# Side-chain changes in a minibinder against a DUF4143 domain-containing protein

A tryptophan on a target helix marked the site examined here, which also included phenylalanine, tyrosine and leucine side chains and several charged residues. The target was a DUF4143 domain-containing protein from Spirochaetota, and the sequence used may represent a single domain of it.

Target sequence: MVEPYTAGKKRKSVSVSKFYLFDIAVARTLQNISVPYEGNEEFGQYFEQLICLELKAWISYKSPRSRLTFWRTTSGNEVDFCLDDDLAIEVKSTDTVTDKHLKGLKALREEEIFKRYIVVCREEFPRKVDGIEILPWKYFFESLWA

Starting minibinder, 76 residues: HLSAEDLGPRVSANPVPNERGELDAVAILAAEDERGRLFLAKVRVRAFDADDPEDEEEFRRRLQAARAAIADAINQ

A model of the two together, with the target as the first chain:
């Protein structure tokens, strides 16, 4: 799905995908679909997938030569999404971003590769902490497609 | 009350590899109630020929059904 980031290598061209998986809940079976709680791991996974799918759609329609990767070190630092060498994006399904949520982006920033460092989250208003943008997910989507 | 159409444009759908390396189409529906509570639902369409118009239309029908079900859940 998302490839590892490799320094000095840029992968381009994103194939527009038209394949579909048939596995949906009908109205009665949605009684069995959990509405994940904010701290729940399933909710966080769905939230991250929401951001991932939006980024892939943006690539497909607006910048098909862009690459979407992730960054991870052996020491455990991690950034969810890297869009080319431009945006480093951490996704947190919290409505309250704290300093611990910035750790991966701060570690990646030491490489001095990316232009912007963003946490996409569920806070209500955009703000900036130590040069890192903390953006509500809808604000991020609007900015992305602008 | 929210309708299926009110769950609008926050659906993202893209193929992803499944456990067998086959491409699946996945969409995440995101909807908020008037209090700002966020509801997420995952729609997955098993790998079908994406150039087949029947498969594409079936995905759209399933998406509408999922939108309606989420709207019903919100309105409870």
């Amino acid at each position: 799905m998302v490839e590892p980031y490799t320094a000095g290598k840029k992968r381009k061209s994103v194939s527009v995908s038209k394949f579909y998986l048939f596995d949906i809940a009908v109205a009665r079976t949605l009684q069995n679909i959990s509405v994940p709680y904010e701290g729940n791991e399933e909710f966080g996974q769905y939230f991250e997938q929401l951001i991932c799918l939006e980024l892939k759609a943006w690539i497909s329609y607006k910048s098909p030569r862009s690459r979407l990767t992730f960054w991870r070190t052996t020491s455990g630092n991690e950034v969810d999404f890297c869009l080319d060498d431009d945006l480093a994006i951490e996704v947190k399904s919290t409505d309250t971003v704290t300093d611990k949520h910035l750790k991966g982006l701060k570690a990646l920033r030491e490489e001095e590769i990316f232009k912007r460092y963003i946490v996409v989250c569920r806070e209500e208003f955009p703000r900036k902490v130590d040069g890192i943008e903390i953006l509500p997910w809808k604000y991020f989507f609007e900015s992305l497609w602008a | 009350h929210l309708s299926a159409e009110d769950l609008g444009p926050r659906v993202s759908a893209n193929p992803v590899p499944n456990e067998r390396g086959e491409l699946d189409a996945v969409a995440i529906l995101a909807a908020e109630d008037e209090r700002g509570r966020l509801f997420l639902a995952k729609v997955r369409v098993r790998a079908f020929d994406a150039d087949d118009p029947e498969d594409e239309e079936e995905f759209r029908r399933r998406l509408q059904a999922a939108r309606a079900a989420i709207a019903d859940a919100i309105n409870q």

All structures and statements about binding came from prediction, and none was measured. Each design was made by changing the binder in the running best, initially the starting sequence, and was then compared with it.

## 1. L38I

Binder Leu38, on strand 3, lay against target Phe43, Phe47 and Trp137. Changing it to isoleucine was predicted to impair binding severely, and the binder could no longer be placed reliably. The two side chains are isomers, so this aromatic patch probably selected for leucine's shape as well as its hydrophobicity.

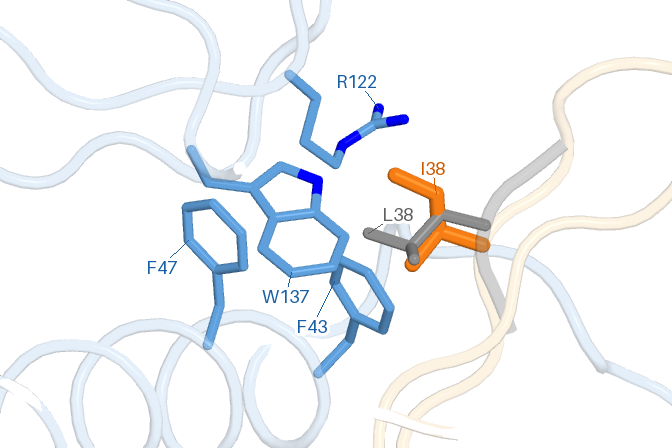
L38I is shown beside target Phe43, Phe47, Arg122 and Trp137, with the old side chain in gray, the new one in orange and target residues in blue. The close-ups each come from a single predicted structure, whose polar contacts are dashed; the description keeps to bonds found in a majority of the models.

## 2. L40I

Further along strand 3, isoleucine replaced binder Leu40, which contacted target Phe43, Tyr46 and Phe47. Predicted binding was weaker. No dependable arrangement of the complex emerged, but branching next to the backbone may have kept the side chain from settling among the rings.

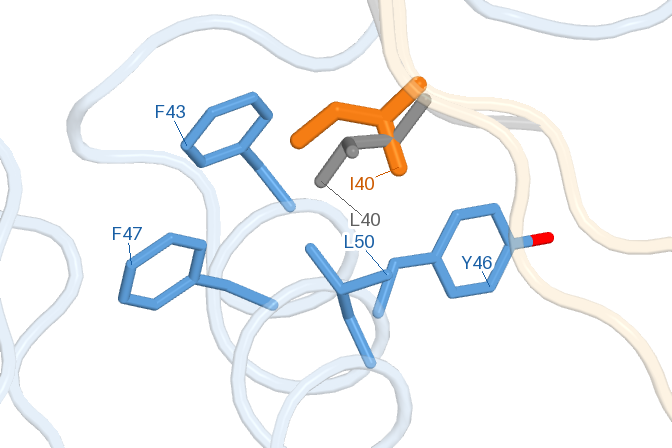
L40I is overlaid on the earlier design's pose, with target Phe43, Tyr46, Phe47 and Leu50.

## 3. K42M

Binder Lys42, on strand 3, rested on target Tyr46 and hydrogen-bonded to target Gln49. The methionine design greatly outperformed the start in silico and became the running best.

Met42 kept the Tyr46 contact without the hydrogen bond, and the binder moved, separating its Ser12 from target Leu53. Methionine probably offered a similarly long, flexible chain without the cost of partly burying a charge.

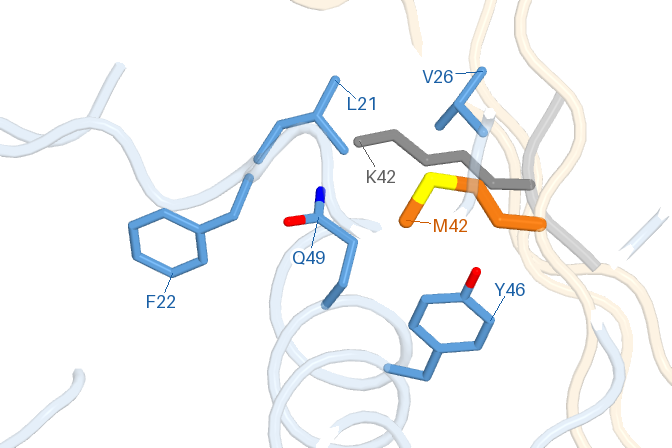
K42M is shown with target Leu21, Phe22, Val26, Tyr46 and Gln49.

## 4. S12G

Glycine replaced binder Ser12, a strand 1 residue that hydrogen-bonded to target Glu54. The change was computed to be unfavorable.

Gly12 made no lasting contact, and in the altered pose binder Arg10 left target Trp137 for Glu54. Binder Asn14 and Ala30 also parted from target Lys56 and Leu50, respectively. Both the missing hydroxyl and a more flexible strand could have contributed.

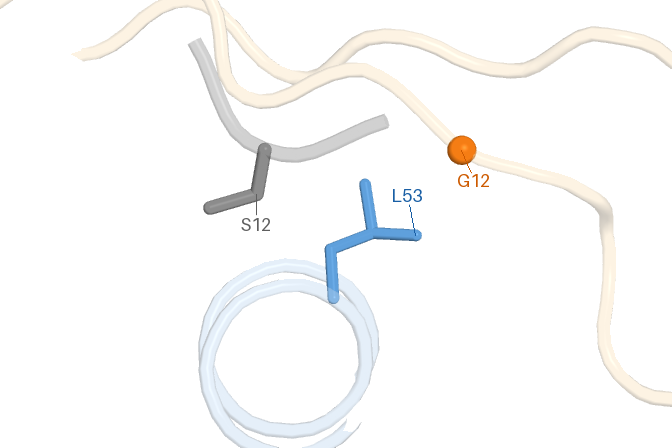
S12G is shown near target Leu53, with the old binder superimposed on the new pose.

## 5. P15L

Binder Pro15, on strand 1, had no consistent partner on the target. Leucine here was predicted to improve binding and was carried forward. Leu15 had no consistent partner either, so contacts did not explain the gain. Removing proline restores a backbone NH and frees backbone rotation, which may have suited the strand.

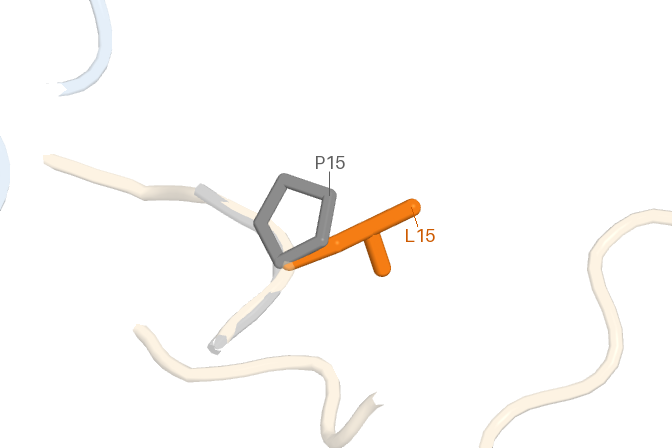
P15L is shown with the old binder superimposed on the new pose and no target residue near enough to draw.

## 6. I28V

On strand 2, binder Ile28 touched target Tyr46, Gln49, Leu50 and Leu53. Shortening it to valine was predicted to be helpful, and this design became the running best.

Val28 gave up Tyr46 but kept the other partners, while binder Ser12 gained contact with target Leu50. Removing a methyl group may have let the sheet sit more snugly against the target helix.

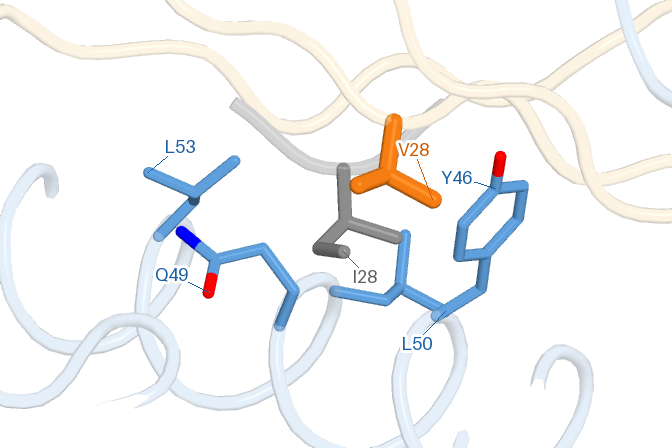
I28V is shown with target Tyr46, Gln49, Leu50 and Leu53.

## 7. L38S

Serine replaced binder Leu38, which by now contacted target Arg122 as well as Phe43, Phe47 and Trp137. Predicted binding was much weaker.

In a displaced pose, Ser38 retained only Phe43 from that group and formed a backbone hydrogen bond to target Glu38, while binder Ser12 stopped packing against target Glu54. A small polar residue presumably left the aromatic patch unfilled. Together with L38I, this suggested that both bulk and shape mattered.

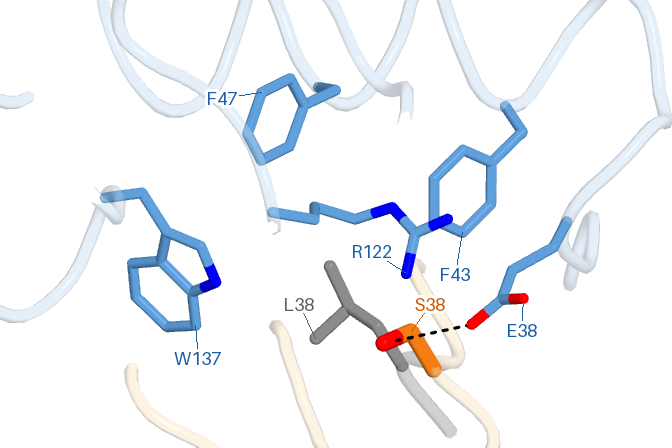
L38S is shown with target Glu38, Phe43, Phe47, Arg122 and Trp137.

## 8. M42I

Binder Met42, lying against target Tyr46 and Gln49, was changed to isoleucine. The design underperformed the running best in silico by a wide margin.

Ile42 reached the same residues, but the binder shifted and its Ser12 lost target Leu50. Given the earlier comparison with lysine, the position seemed to prefer a side chain that was both uncharged and unbranched.

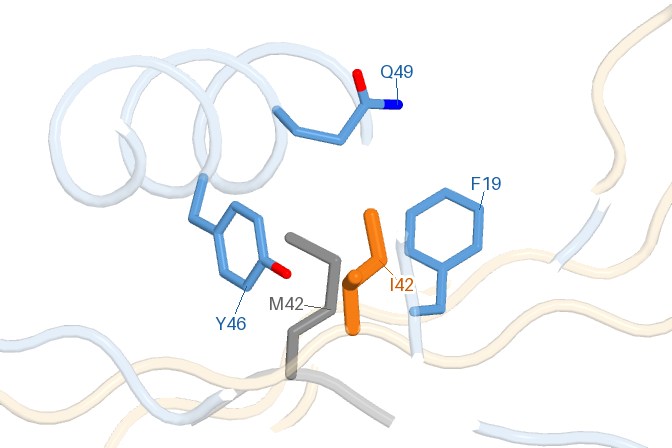
M42I is shown with target Phe19, Tyr46 and Gln49.

## 9. D51E

Binder Asp51 sat in a loop without any persistent target contact. Lengthening it to glutamate was predicted to be harmless but brought no gain, and the running best stood. Glu51 also stayed free of the target, so the conserved charge probably left the interface much as it was.

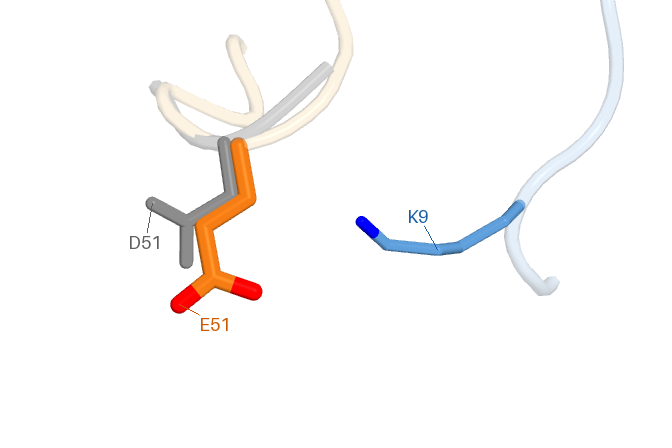
D51E is shown near target Lys9, with the old binder superimposed on the new pose.

## 10. A41R

Arginine replaced binder Ala41, a strand 3 residue that only grazed target Ile33, Ser34, Val35 and Tyr46. This was computed to be strongly unfavorable.

Arg41 lay against target Ser34, and the repositioned binder brought its Leu15 onto target Val16. Binder Asn14 lost its hydrogen bond to the target Lys56 backbone, and binder Ala69 left target Ile33. There was probably too little room beside the target loop for a long, charged residue.

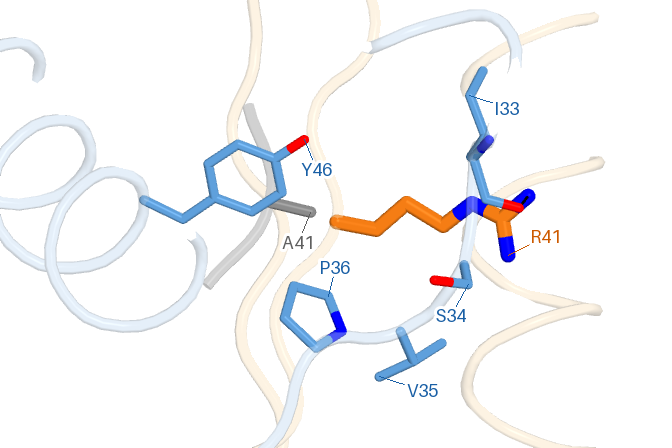
A41R is shown with target Ile33, Ser34, Val35, Pro36 and Tyr46.

## 11. E58L

Binder Glu58, on helix 1, made no regular contact with the target. With leucine in its place, predicted binding was essentially unchanged, and the design was not adopted. The pose moved, but Leu58 found no stable partner, which may explain why the added hydrophobicity made little difference.

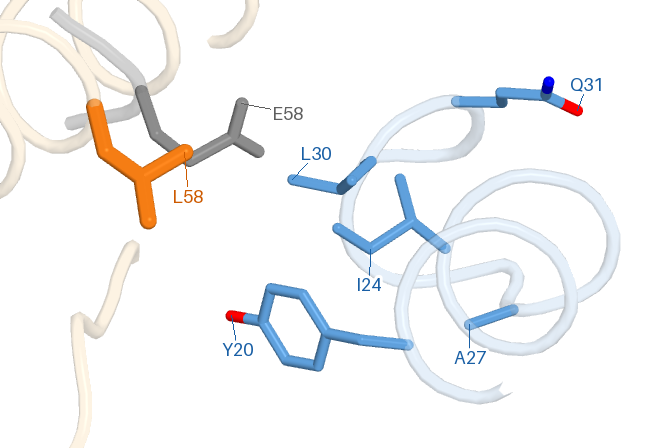
E58L is shown with target Tyr20, Ile24, Ala27, Leu30 and Gln31.

## 12. R61M

Methionine replaced binder Arg61, another helix 1 residue without a persistent target contact. The change was computed to be neutral and was not kept. Binder Met61 and Ala65 both gained contact with target Leu30. This extra packing was perhaps too peripheral to matter.

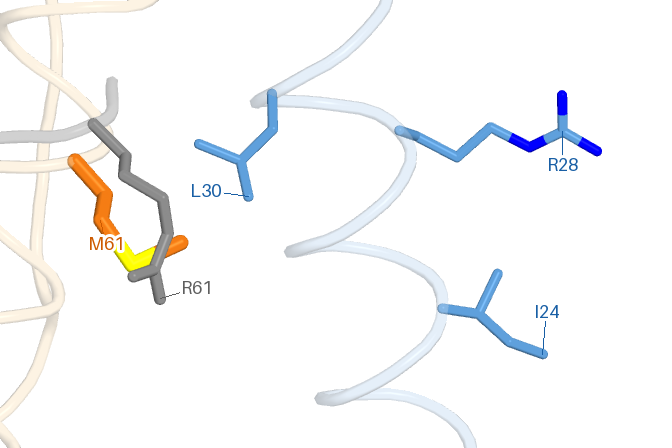
R61M is shown with target Ile24, Arg28 and Leu30.

## 13. A27F

Binder Ala27, on strand 2, made only glancing contact with target Leu53. Phenylalanine at this position was predicted to be very harmful.

Phe27 likewise only brushed Leu53, and the pose changed. Its contacts did not account for the loss, although the ring may have crowded the binder's own core and distorted the sheet.

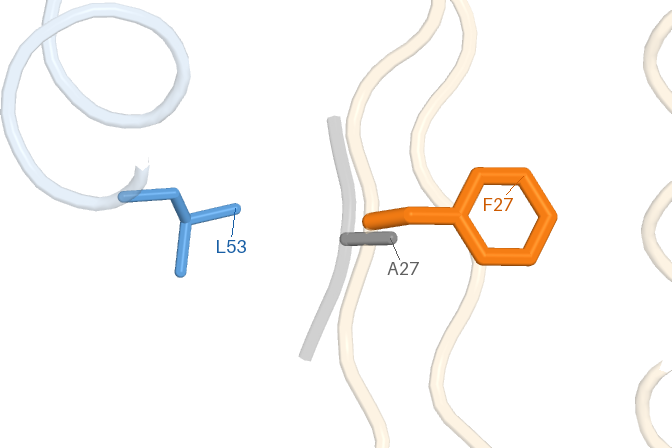
A27F is shown with target Leu53.

## 14. A30S

Serine replaced binder Ala30, which sat on strand 2 against target Leu50 and Trp137. The change was predicted to impair binding.

Ser30 lost Leu50 and scarcely reached Trp137. As the binder moved, its Ser12 also stopped packing against target Leu50, Leu53 and Glu54. A hydroxyl was probably a poor match for this close, nonpolar spot.

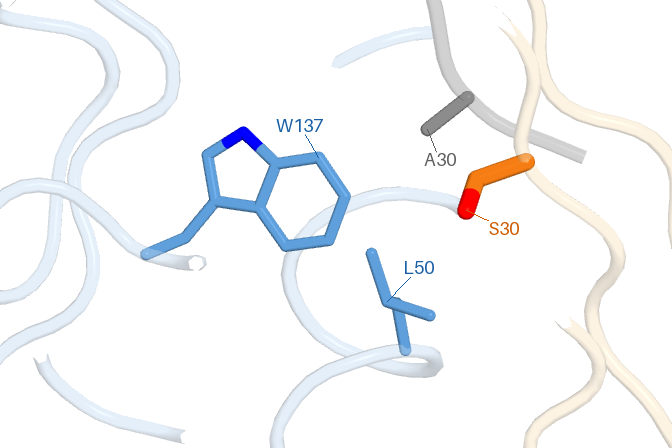
A30S is shown with target Leu50 and Trp137.

## 15. A69W

On helix 1, binder Ala69 rested against target Ile33. With tryptophan there, predicted binding was far weaker.

Trp69 held no stable target contact, and the binder shifted. Its Val26 and Phe39 separated from target Leu53 and Val35, respectively, and its Asn14 lost the hydrogen bond to the target Lys56 backbone. The indole was probably too large for the space between the binder helix and the target loop.

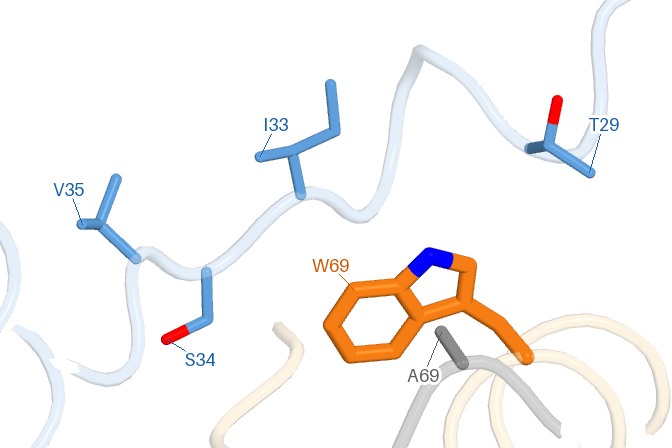
A69W is shown with target Thr29, Ile33, Ser34 and Val35.

## 16. N14A + E58L

Alanine replaced binder Asn14 on strand 1, and leucine replaced binder Glu58 on helix 1. Asn14 had contacted target Lys56 and hydrogen-bonded to its backbone, whereas Glu58 had no regular partner. The design outperformed the running best in silico, and both changes were carried forward.

Ala14 still touched Lys56 without the hydrogen bond, and Leu58 remained unengaged. In the adjusted pose, binder Asp55 formed a salt bridge with target Lys12. Because E58L alone had been neutral, the gain probably required N14A, perhaps by letting the binder resettle. Whether N14A would have sufficed alone was not tested.

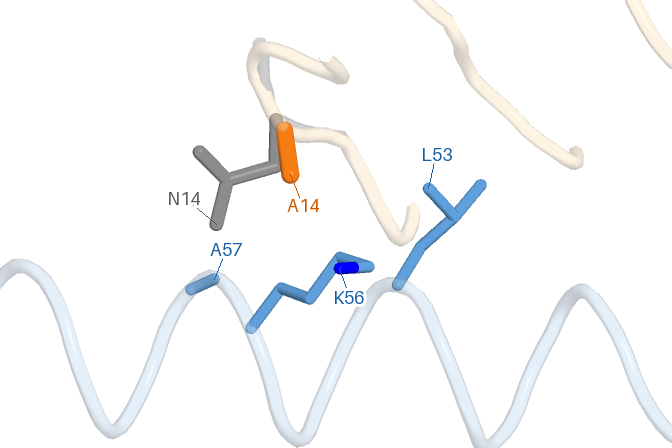
N14A is shown with target Leu53, Lys56 and Ala57, with the old binder superimposed on the new pose.

## 17. R37K + A65Q

Lysine replaced binder Arg37, a strand 3 residue with no lasting target contact, and glutamine replaced binder Ala65, which skimmed target Ile33 from helix 1. Together they left predicted binding about the same, and neither was retained.

The binder moved, with its Lys37 now against target Tyr37 and its Ala66 against target Ile33, which Gln65 still only skimmed. These added contacts may have been worth little, or the changes may have offset each other.

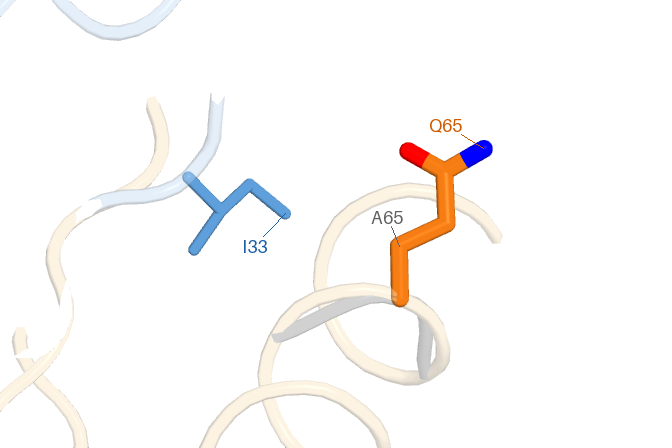
A65Q is shown near target Ile33, with the old binder superimposed on the new pose.

## The best design overall

Design 16 was the best overall, carrying N14A + P15L + I28V + K42M + E58L. Its predicted binding was much stronger than that of the start, and its interface was modelled with confidence.

Final sequence: HLSAEDLGPRVSAALVPNERGELDAVAVLAAEDERGRLFLAMVRVRAFDADDPEDEELFRRRLQAARAAIADAINQ

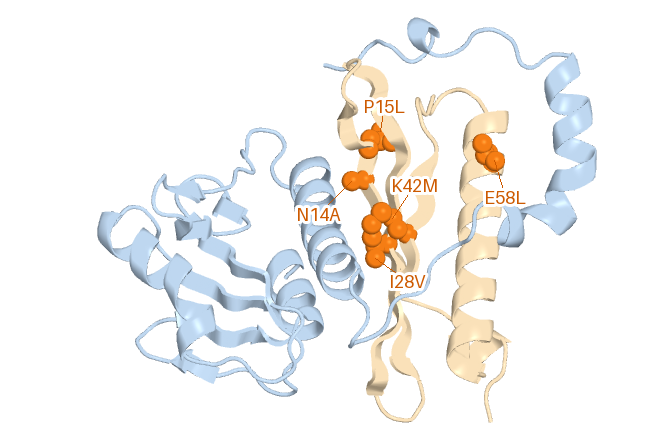
The whole final complex is shown with the target in pale blue, the binder in pale orange and side chains that differ from the start as orange spheres.

## What the predictions favored

The predictions favored a binder sheet whose nonpolar face closely matched the target helices. On strand 3, binder Leu38 and Leu40 together covered target Phe43, Tyr46, Phe47 and Trp137, and uncharged, flexible Met42 met target Tyr46 and Gln49. Isoleucine was disfavored at each of these binder positions.

Against the target surface around Leu50 and Leu53, compact binder residues were preferred: valine at 28, nonpolar alanine at 30, and serine at 12, which hydrogen-bonded to target Glu54 and the Leu50 backbone. On strand 1, leucine was favored over proline at 15, and the hydrogen bond from position 14 appeared dispensable.

Around this core, binder Phe39, Ala69, Ile70 and Ala73 met the target loop spanning Ile33 to Tyr37. Modelled salt bridges joined binder Glu32 to target Lys138, binder Asp52 and Asp55 to target Lys12, and binder Arg61 to target Asp23, although no design isolated their value.

The predictions argued against bulky replacements for binder alanines 27, 41 and 69, against serine at 30 or 38, and against glycine at 12. They generally favored a close fit at the center over extra contacts at the rim.